# Side-chain replacements in an antibody Fv against FlgE

The starting design is an antibody Fv modelled against the strands and loops of the flagellar hook protein FlgE from Alphaproteobacteria, possibly a single domain of it.

Target sequence: MSAVDGIYTAYLTGVAGQGMAMFVFKDGKISGADVAGLVFSGSYNITNKKLIGEVVYQMPAGSTSITGASFDQHSDNIVVPLELPEIIDPTETYRINTPIGPLNAKFVKNTGFGETDAN

Starting design: VH: QVQLVQSGAEVKKPGSSVKVSCKASGGNKRYLAISWVRQAPGQGLEYLGWISPYYGAKKYNEKFKGRVTITADKSTSTAYMELSSLRSEDTAVYYCARITGYEYDDDGYLDYWGQGTMVTVSS VL: DVVMTQSPLSLPVTLGQPASISCRSSQSLLEDDGTTDLYWFQQRPGQSPRRLIYKVSNRDSGVPDRFSGSGSGTDFTLKISRVEAEDVGVYYCMQDRYQPYTFGQGTKLEIK

Co-folded model of the target and the binder:
């Protein structure tokens, strides 16, 4: 179980708005949902004290992302690469470069998974 | 490296439409976003909108709402810009470009521009 | 729309002398991550534009070190320490902090 594993609230800002999502990092897997009902899945590895991974989701037909992008049709899987520090600083803003536009994100770890949080 | 090749020059009458193509080759198609920018003779640059051909994500400049349509063919990595109800002030060179690269692309933040497509609107 | 205002619009320069171009935005271009979304482009006569500077002060690969960018918030400057004949052209600032992306009016640099 990695020290990064836990439940996080992500606060997202793009050129067209703000969003909030919850992500679960556990055993190399990412799961999540946002307040708009988008569902996220993905994976990560810890390499050289960094979290390297990806998150995948789809945008519904007729929707607009907080990045400012709109979709006439239901999208294919949008793959967002992640590169974060192994220990995420809740006071830092992280740039997330997505294929449909950039976002700024803050992450707050709400809880860990047992023994990794022994102190 | 990315290469952007545009369709040839067009002469159009007022009130008609024009559709300019921009075929992309090279680079990572998942991260390609194509912007459309025009330049009237002796004038500056004006942004029209952008599209991701791979994902279908797009954004228009609201100034052109209702007149510009940006589309793409994912299988050929080709973006299209169509401008309708043409006026003489729409005479310009129309560029497609990748203005900002992606940090995970092979070439980092490099920009790429098409050669430009001259559209002349005259009676 | 964010208005990008350049000055001067015409810049005759003696070869080998410095040049300075100002760009002012109608809103702050600062992102929440501390970066600033201001870019500089060069368009040589008869050519497509080419980016010189990204995020205020970062030179693109292959851009000579005589080009430098600076500024913050709403006020930005492109400097050429020693103008060369190949620097003739029109220079644009651009922002991508807000949609739609907007360009300055352009500054035409000429050798006098």
């Amino acid at each position: 179980m990695s020290a990064v594993d836990g439940i996080y609230t992500a606060y997202l800002t793009g050129v067209a708005g703000q969003g909030m999502a919850m992500f679960v990092f556990k055993d190399g897997k990412i799961s999540g949902a946002d307040v708009a009902g988008l569902v996220f899945s993905g994976s990560y590895n810890i390499t050289n004290k960094k979290l390297i991974g990806e998150v995948v989701y789809q945008m519904p037909a007729g929707s607009t992302s907080i990045t400012g992008a709109s979709f006439d049709q239901h999208s294919d899987n949008i793959v967002v690469p992640l590169e974060l520090p192994e220990i995420i600083d809740p006071t830092e803003t992280y740039r997330i470069n997505t294929p449909i536009g950039p976002l700024n994100a803050k992450f707050v770890k709400n809880t860990g998974f047992g023994e990794t949080d022994a102190n | 490296q990315v290469q952007l090749v545009q369709s040839g020059a067009e002469v159009k009458k007022p009130g008609s439409s024009v559709k300019v193509s921009c075929k992309a080759s090279g680079g990572n198609k998942r991260y390609l976003a194509i912007s459309w920018v025009r330049q009237a003779p002796g004038q500056g640059l004006e942004y029209l909108g952008w599209i991701s051909p791979y994902y279908g994500a797009k954004k228009y400049n609201e100034k052109f709402k209702g007149r510009v349509t940006i589309t793409a063919d994912k299988s050929t990595s080709t973006a299209y810009m169509e401008l309708s109800s043409l006026r003489s002030e729409d005479t310009a060179v129309y560029y497609c470009a990748r203005i900002t690269g992606y940090e995970y692309d092979d070439d980092g933040y490099l920009d790429y521009w098409g050669q430009g497509t001259m559209v002349t609107v005259s009676s | 729309d964010v208005v990008m205002t350049q000055s001067p619009l015409s810049l005759p320069v003696t070869l080998g002398q410095p040049a300075s171009i100002s760009c002012r935005s109608s809103q702050s271009l600062l992102e929440d991550d501390g970066t600033t979304d201001l870019y500089w482009f060069q368009q040589r006569p008869g050519q497509s534009p080419r980016r010189l500077i990204y995020k205020v002060s970062n030179r693109d690969s292959g851009v000579p070190d005589r080009f430098s960018g600076s500024g913050s918030g709403t006020d930005f400057t492109l400097k050429i320490s020693r103008v060369e004949a190949e620097d003739v052209g029109v220079y644009y600032c651009m922002q991508d902090r807000y949609q739609p992306y907007t360009f300055g009016q352009g500054t035409k640099l000429e050798i006098k």

All structures and binding changes are computed by a model that assesses predicted interfaces; none is measured. Antibody residues carry H: (heavy chain) or L: (light chain), and unprefixed residues belong to FlgE. Numbering is sequential along each chain.

CDR-H2 covers a largely nonpolar patch, with H:Trp50 against Ala69 and Ile100, and H:Tyr55 against Asn77, Ile78, Pro99 and Ile100. H:Lys58 pairs its backbone with that of Ser70 and forms a salt bridge with Asp72, as framework H:Lys74 does with Asp76. CDR-H3 lies by Pro81 and Asn97, while L:Glu31 pairs with Arg95.

## H:Tyr31Phe/H:Tyr55Asp

In the starting design, the first baseline, both tyrosines touch Pro99, and H:Tyr55 also covers Asn77, Ile78 and Ile100. Predicted affinity decreases sharply with phenylalanine and aspartate in their places. The variant cannot be placed reliably. A carboxylate probably suits this nonpolar patch poorly, though the two effects are not separated.

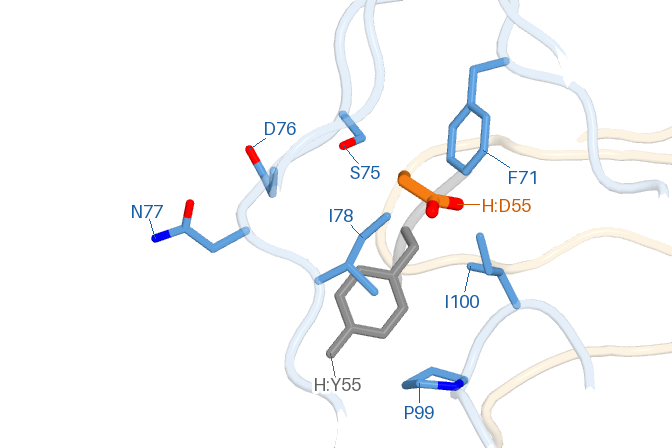
H:Tyr55Asp overlaid on the baseline pose near Ile78, Pro99 and Ile100, with the old side chain gray, the new one orange and target residues blue. Throughout, dashed lines are the polar contacts of just the one model drawn; a bond that most other predictions lack is treated as absent in the text.

## H:Tyr31Arg/H:Ser52Asn

Arginine replaces the ring resting on Pro99, and asparagine replaces a serine with no stable target contact. Predicted affinity is essentially unchanged, and the baseline stands. H:Arg31 finds no lasting partner, while H:Asn52 hydrogen-bonds to the Pro99 backbone, so a gain may offset a loss.

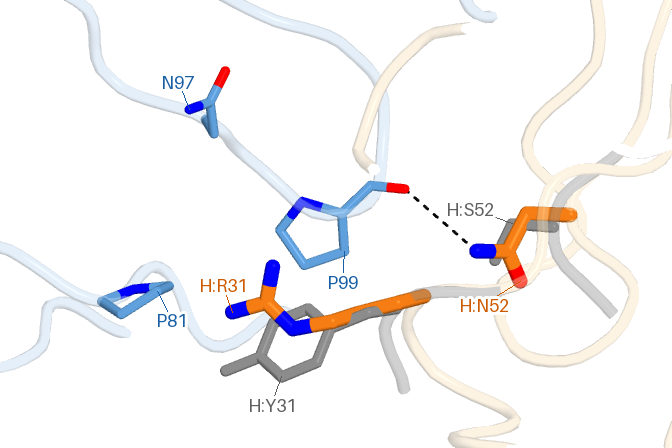
H:Tyr31Arg/H:Ser52Asn with Pro81, Asn97 and Pro99.

## H:Tyr55Phe/H:Tyr104Arg

H:Tyr55, on the Ile78 patch, loses its hydroxyl, and H:Tyr104, against Pro81, becomes arginine. This variant is a far poorer predicted binder, with no dependable pose. Either the hydroxyl matters or a flexible cation substitutes badly for a ring on proline; both may be true.

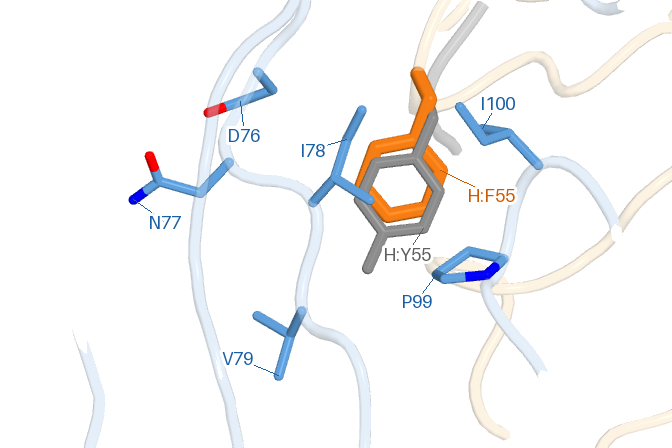
H:Tyr55Phe with Asn77, Ile78, Pro99 and Ile100.

## H:Ala57Ile/H:Lys59Ser

Isoleucine enlarges H:Ala57, which sits against Phe71 and Ile100, and serine shortens H:Lys59, which meets Gly68. The pair is predicted to destabilize the complex greatly. The resulting arrangement is uncertain, but a branched side chain may crowd CDR-H2, and serine may fall short of Gly68.

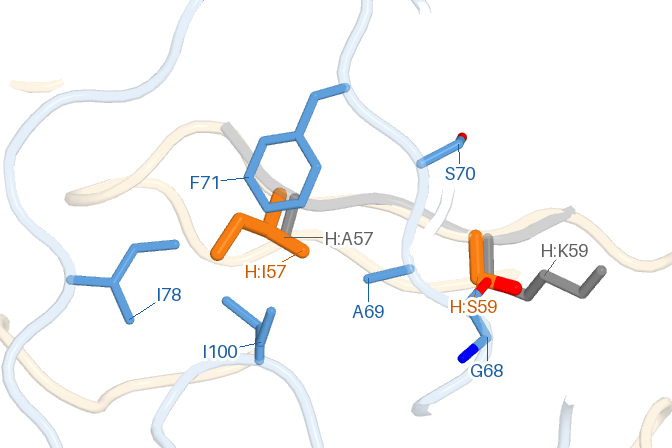
H:Ala57Ile/H:Lys59Ser overlaid on the baseline pose near Gly68, Phe71 and Ile100.

## H:Tyr102Arg/L:Tyr98Lys

Basic residues replace H:Tyr102, which leans on Asn97, and L:Tyr98, which grazes Val15. The variant is level with the baseline by the score and is not kept. H:Arg102 hydrogen-bonds to the Thr98 backbone, and L:Lys98 has no persistent contact. Neither ring appears essential.

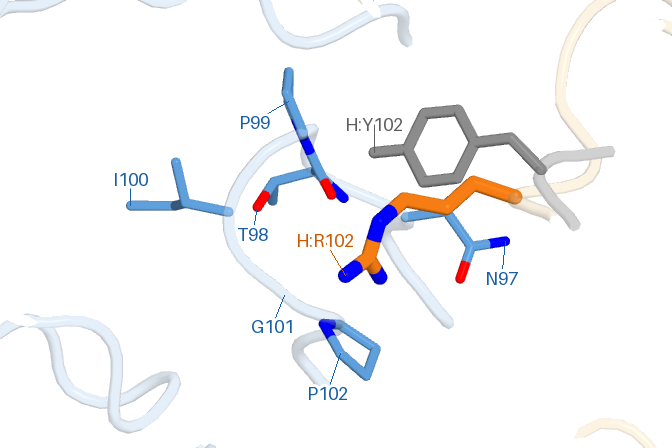
H:Tyr102Arg with Asn97, Thr98 and Pro99.

## H:Ser52Tyr/H:Glu103Ser

H:Ser52, without a regular partner, becomes tyrosine, and H:Glu103, hydrogen-bonded to Asn97, becomes serine. Together they are predicted to weaken binding severely, and no trustworthy pose emerges. Since asparagine is accommodated at H:52, the much larger ring may simply lack room.

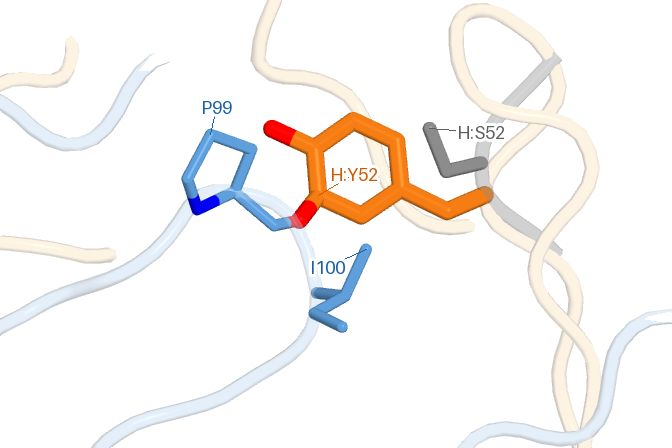
H:Ser52Tyr with Pro99 and Ile100.

## H:Tyr31Val/L:Asp32Gln

Valine replaces the tyrosine on Pro99, and glutamine replaces the aspartate against Asn104. A large decrease in predicted affinity follows, leaving the binding geometry unresolved. The H:Arg31 variant tolerates losing the ring, so valine's branching, the light-chain change or the absence of a compensating H:Asn52 may be responsible.

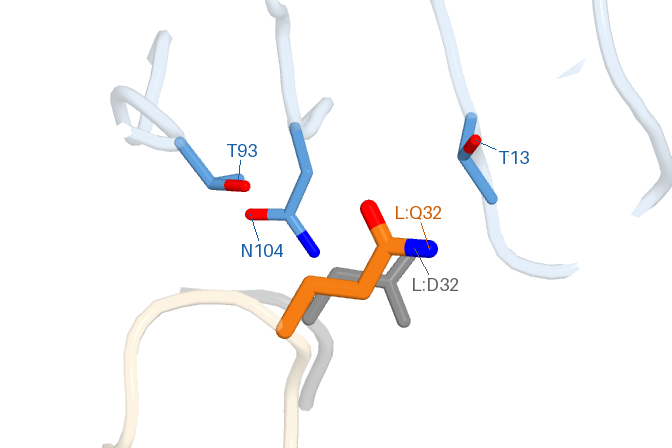
L:Asp32Gln overlaid on the baseline pose near Thr13, Thr93 and Asn104.

## H:Gly56Phe/H:Ala57Tyr

Aromatic rings replace H:Gly56, which brushes Ser70 and Phe71, and H:Ala57, which contacts Phe71 and Ile100. By the score this variant is far inferior, and its placement is unreliable. As with isoleucine, crowding at H:57 is plausible, although not isolated.

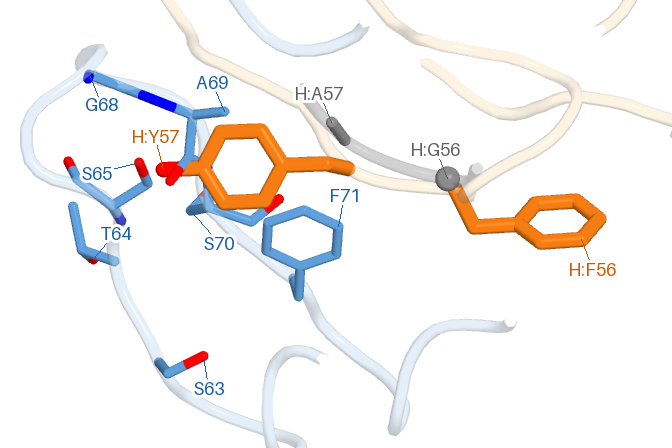
H:Gly56Phe/H:Ala57Tyr overlaid on the baseline pose near Ala69, Ser70 and Phe71.

## H:Gly56Leu/L:Asp37Ser

Both original residues make marginal contacts, H:Gly56 with Ser70 and Phe71, and L:Asp37 with Arg95. Leucine and serine leave predicted affinity about the same and are not carried forward. H:Leu56 skims Ser70, Phe71 and Gln73, while L:Ser37 has no consistent contact. H:56 apparently has room for a side chain.

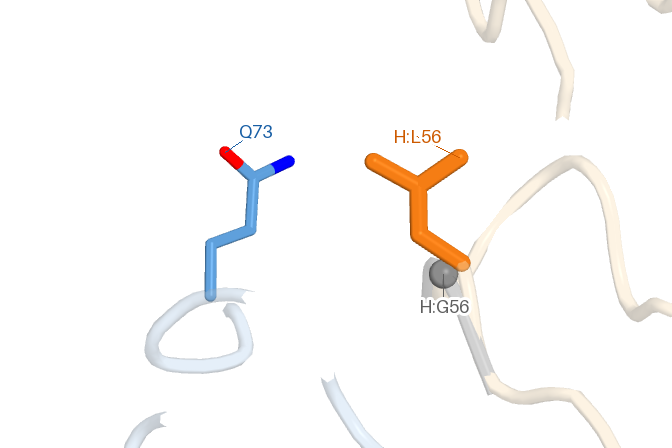
H:Gly56Leu with Gln73.

## H:Ala57Gly/H:Gly101Gln

H:Ala57 loses the methyl group facing Phe71 and Ile100, and H:Gly101, with no regular contact, becomes glutamine. Predicted affinity increases, and this variant becomes the baseline.

H:Gly57 lightly touches Ala69, Ser70 and Phe71, H:Gln101 just reaches the target's Gly101, and H:Lys58 loses a hydrogen bond to Ser70. These contacts do not explain the gain. Either replacement might let the loops settle more favorably.

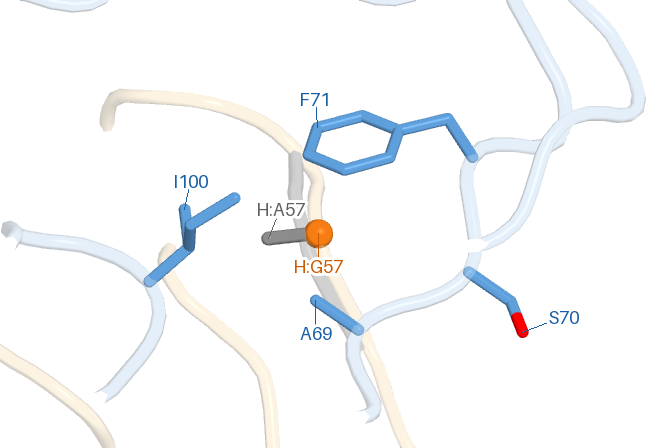
H:Ala57Gly with Ala69, Ser70, Phe71 and Ile100.

## H:Tyr102Gly

In the new baseline, H:Tyr102 lies along Asn97, Thr98 and Pro99 and hydrogen-bonds to the Thr98 backbone. Removing its side chain is predicted to stabilize the complex, and the replacement is kept.

H:Gly102 bonds to Thr98 backbone to backbone. Its neighbor H:Gln101 now hydrogen-bonds to the Pro99 backbone and rests against Pro99 and Ile100. Glycine's small size and flexibility probably let CDR-H3 approach the target's main chain more closely.

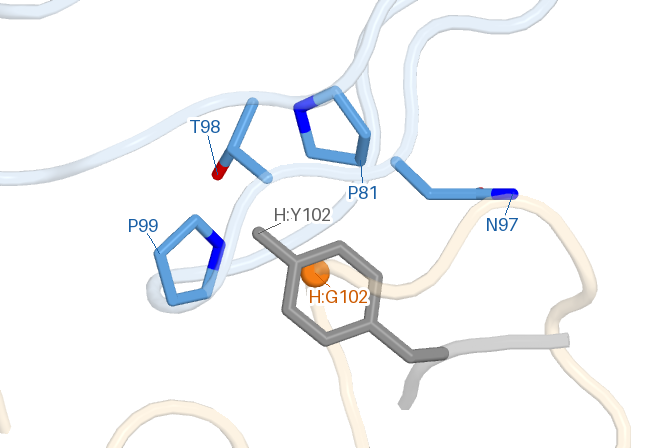
H:Tyr102Gly with Asn97, Thr98 and Pro99, the earlier binder overlaid on the new pose.

## L:Tyr101Pro

Proline replaces a CDR-L3 tyrosine that has no sustained target contact. The variant is an equivalent predicted binder and is set aside. Proline also finds no partner, while the Arg95 salt bridge passes from L:Glu31 to L:Asp37, apparently an even exchange.

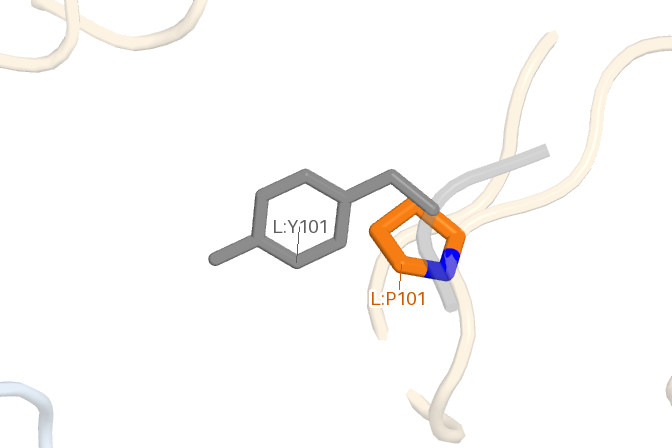
L:Tyr101Pro, with no target residue near enough to draw.

## H:Glu103Tyr

H:Glu103, which now only grazes Pro81 and Asn97, becomes tyrosine. Predicted affinity holds steady, and the baseline remains. H:Tyr103 hydrogen-bonds to Asn97 through its backbone, suggesting that the ring itself adds little.

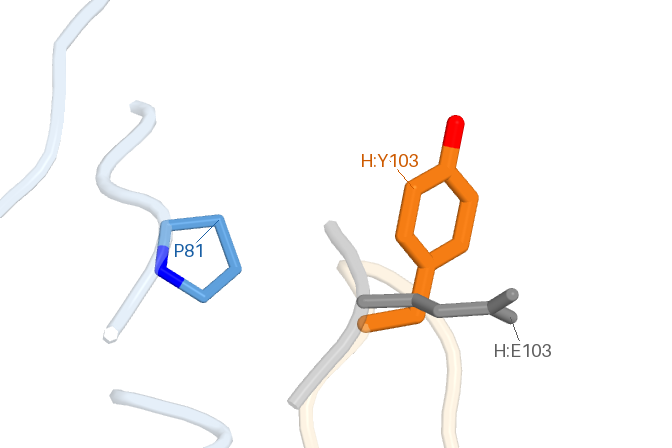
H:Glu103Tyr with Pro81.

## H:Gly56Lys/H:Glu103Ser

Lysine replaces the glycine bordering Ser70 and Phe71, and serine replaces the glutamate bordering Pro81 and Asn97. The combination is predicted to strengthen binding and becomes the baseline.

H:Lys56 stays peripheral, and the H:Ser103 backbone bonds to Asn97. H:Tyr104 gives up its own backbone bond to Asn97 but now lies against that residue and hydrogen-bonds to the backbones of Pro81 and Asn97. Packing of H:Gln101 with Ile100 and of H:Asp106 with Asn97 is lost.

Serine may let H:Tyr104 seat better, and lysine may complement the acidic surface around Asp72; neither can be credited alone. The result also points toward H:Tyr52 as the difficulty in the earlier H:Ser103 variant, although the baseline differs.

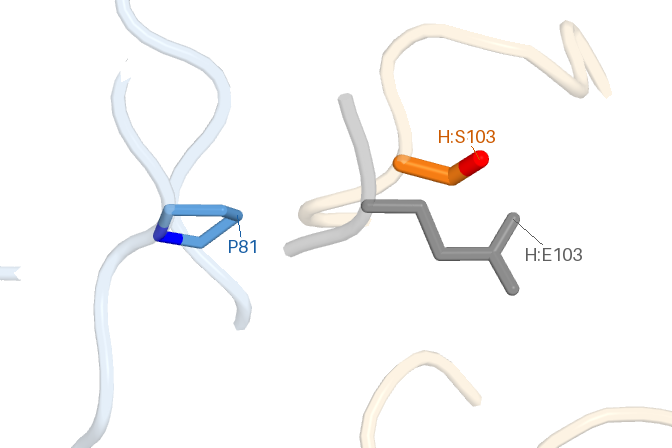
H:Glu103Ser with Pro81.

## H:Ile99Thr/L:Gln99Ser

H:Ile99, with no stable target contact, becomes threonine, and L:Gln99, against Val15, becomes serine. The variant is inferior by the score and is dropped. L:Ser99 scarcely reaches Val15, and H:Thr99 gains no partner. H:Ser103 and H:Tyr104 lose their new hydrogen bonds as the tyrosine shifts to Ile52 and the Gly53 backbone. Reduced Val15 packing, altered internal support for CDR-H3, or both could account for this.

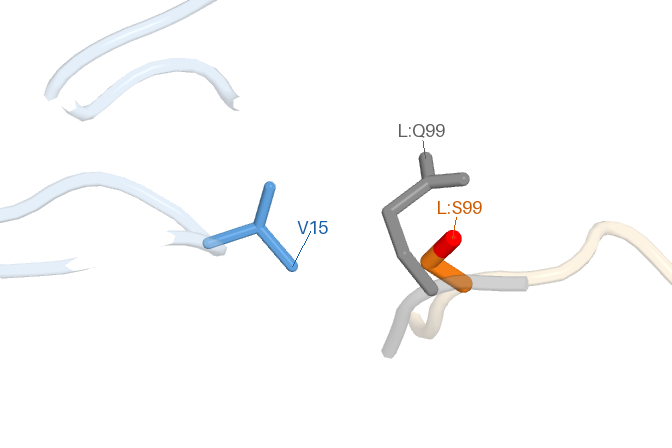
L:Gln99Ser with Val15.

## H:Leu32Asn/H:Tyr104Pro

Asparagine replaces H:Leu32, which lacks a lasting contact, and proline replaces H:Tyr104, which spans Pro81, Leu82, Glu83 and Asn97. Predicted affinity decreases steeply, so the baseline stands. H:Pro104 only brushes Asn97, and H:Asn32 remains unengaged. Losing the tyrosine's packing and hydrogen bonds probably outweighs relief of the repulsion between H:Asp105 and Glu83, though a polar H:32 could also disturb CDR-H1.

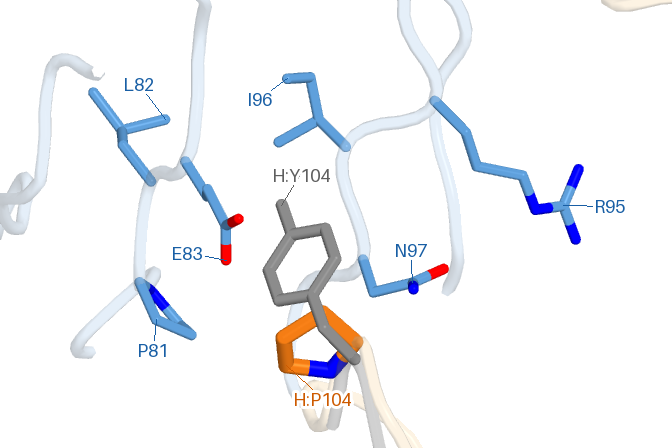
H:Tyr104Pro with Pro81, Leu82, Glu83 and Asn97.

## The resulting design

The best design carries H:Gly56Lys/H:Ala57Gly/H:Gly101Gln/H:Tyr102Gly/H:Glu103Ser. It is a far better predicted binder than the start, with a confidently modelled interface.

Final design: VH: QVQLVQSGAEVKKPGSSVKVSCKASGGNKRYLAISWVRQAPGQGLEYLGWISPYYKGKKYNEKFKGRVTITADKSTSTAYMELSSLRSEDTAVYYCARITQGSYDDDGYLDYWGQGTMVTVSS VL: DVVMTQSPLSLPVTLGQPASISCRSSQSLLEDDGTTDLYWFQQRPGQSPRRLIYKVSNRDSGVPDRFSGSGSGTDFTLKISRVEAEDVGVYYCMQDRYQPYTFGQGTKLEIK

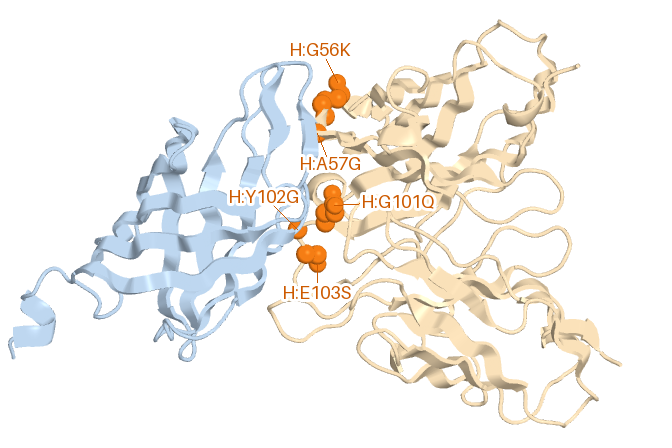
The whole complex, with FlgE pale blue, the Fv pale orange and side chains that differ from the start as orange spheres.

The predictions favor aromatic anchors combined with close backbone pairing. H:Trp50 and H:Tyr55 cover the patch formed by Ala69, Ile78, Pro99 and Ile100, while H:Tyr104 supplies packing and hydrogen bonds around Pro81. Glutamine at H:101, glycine at H:102 and serine at H:103 follow the target from Pro99 to Asn97, and H:57 fares best when small. Around them, the design retains H:Lys58 and H:Lys74 opposite Asp72 and Asp76, L:Glu31 opposite Arg95, and L:Gln99 against Val15.

The predictions disfavor bulk at H:52 or H:57, replacement of H:Tyr55 or H:Tyr104, and shortening H:Ile99 together with L:Gln99, as well as H:Tyr31Val/L:Asp32Gln. All these cautions come from paired replacements, so the share of each position remains an inference.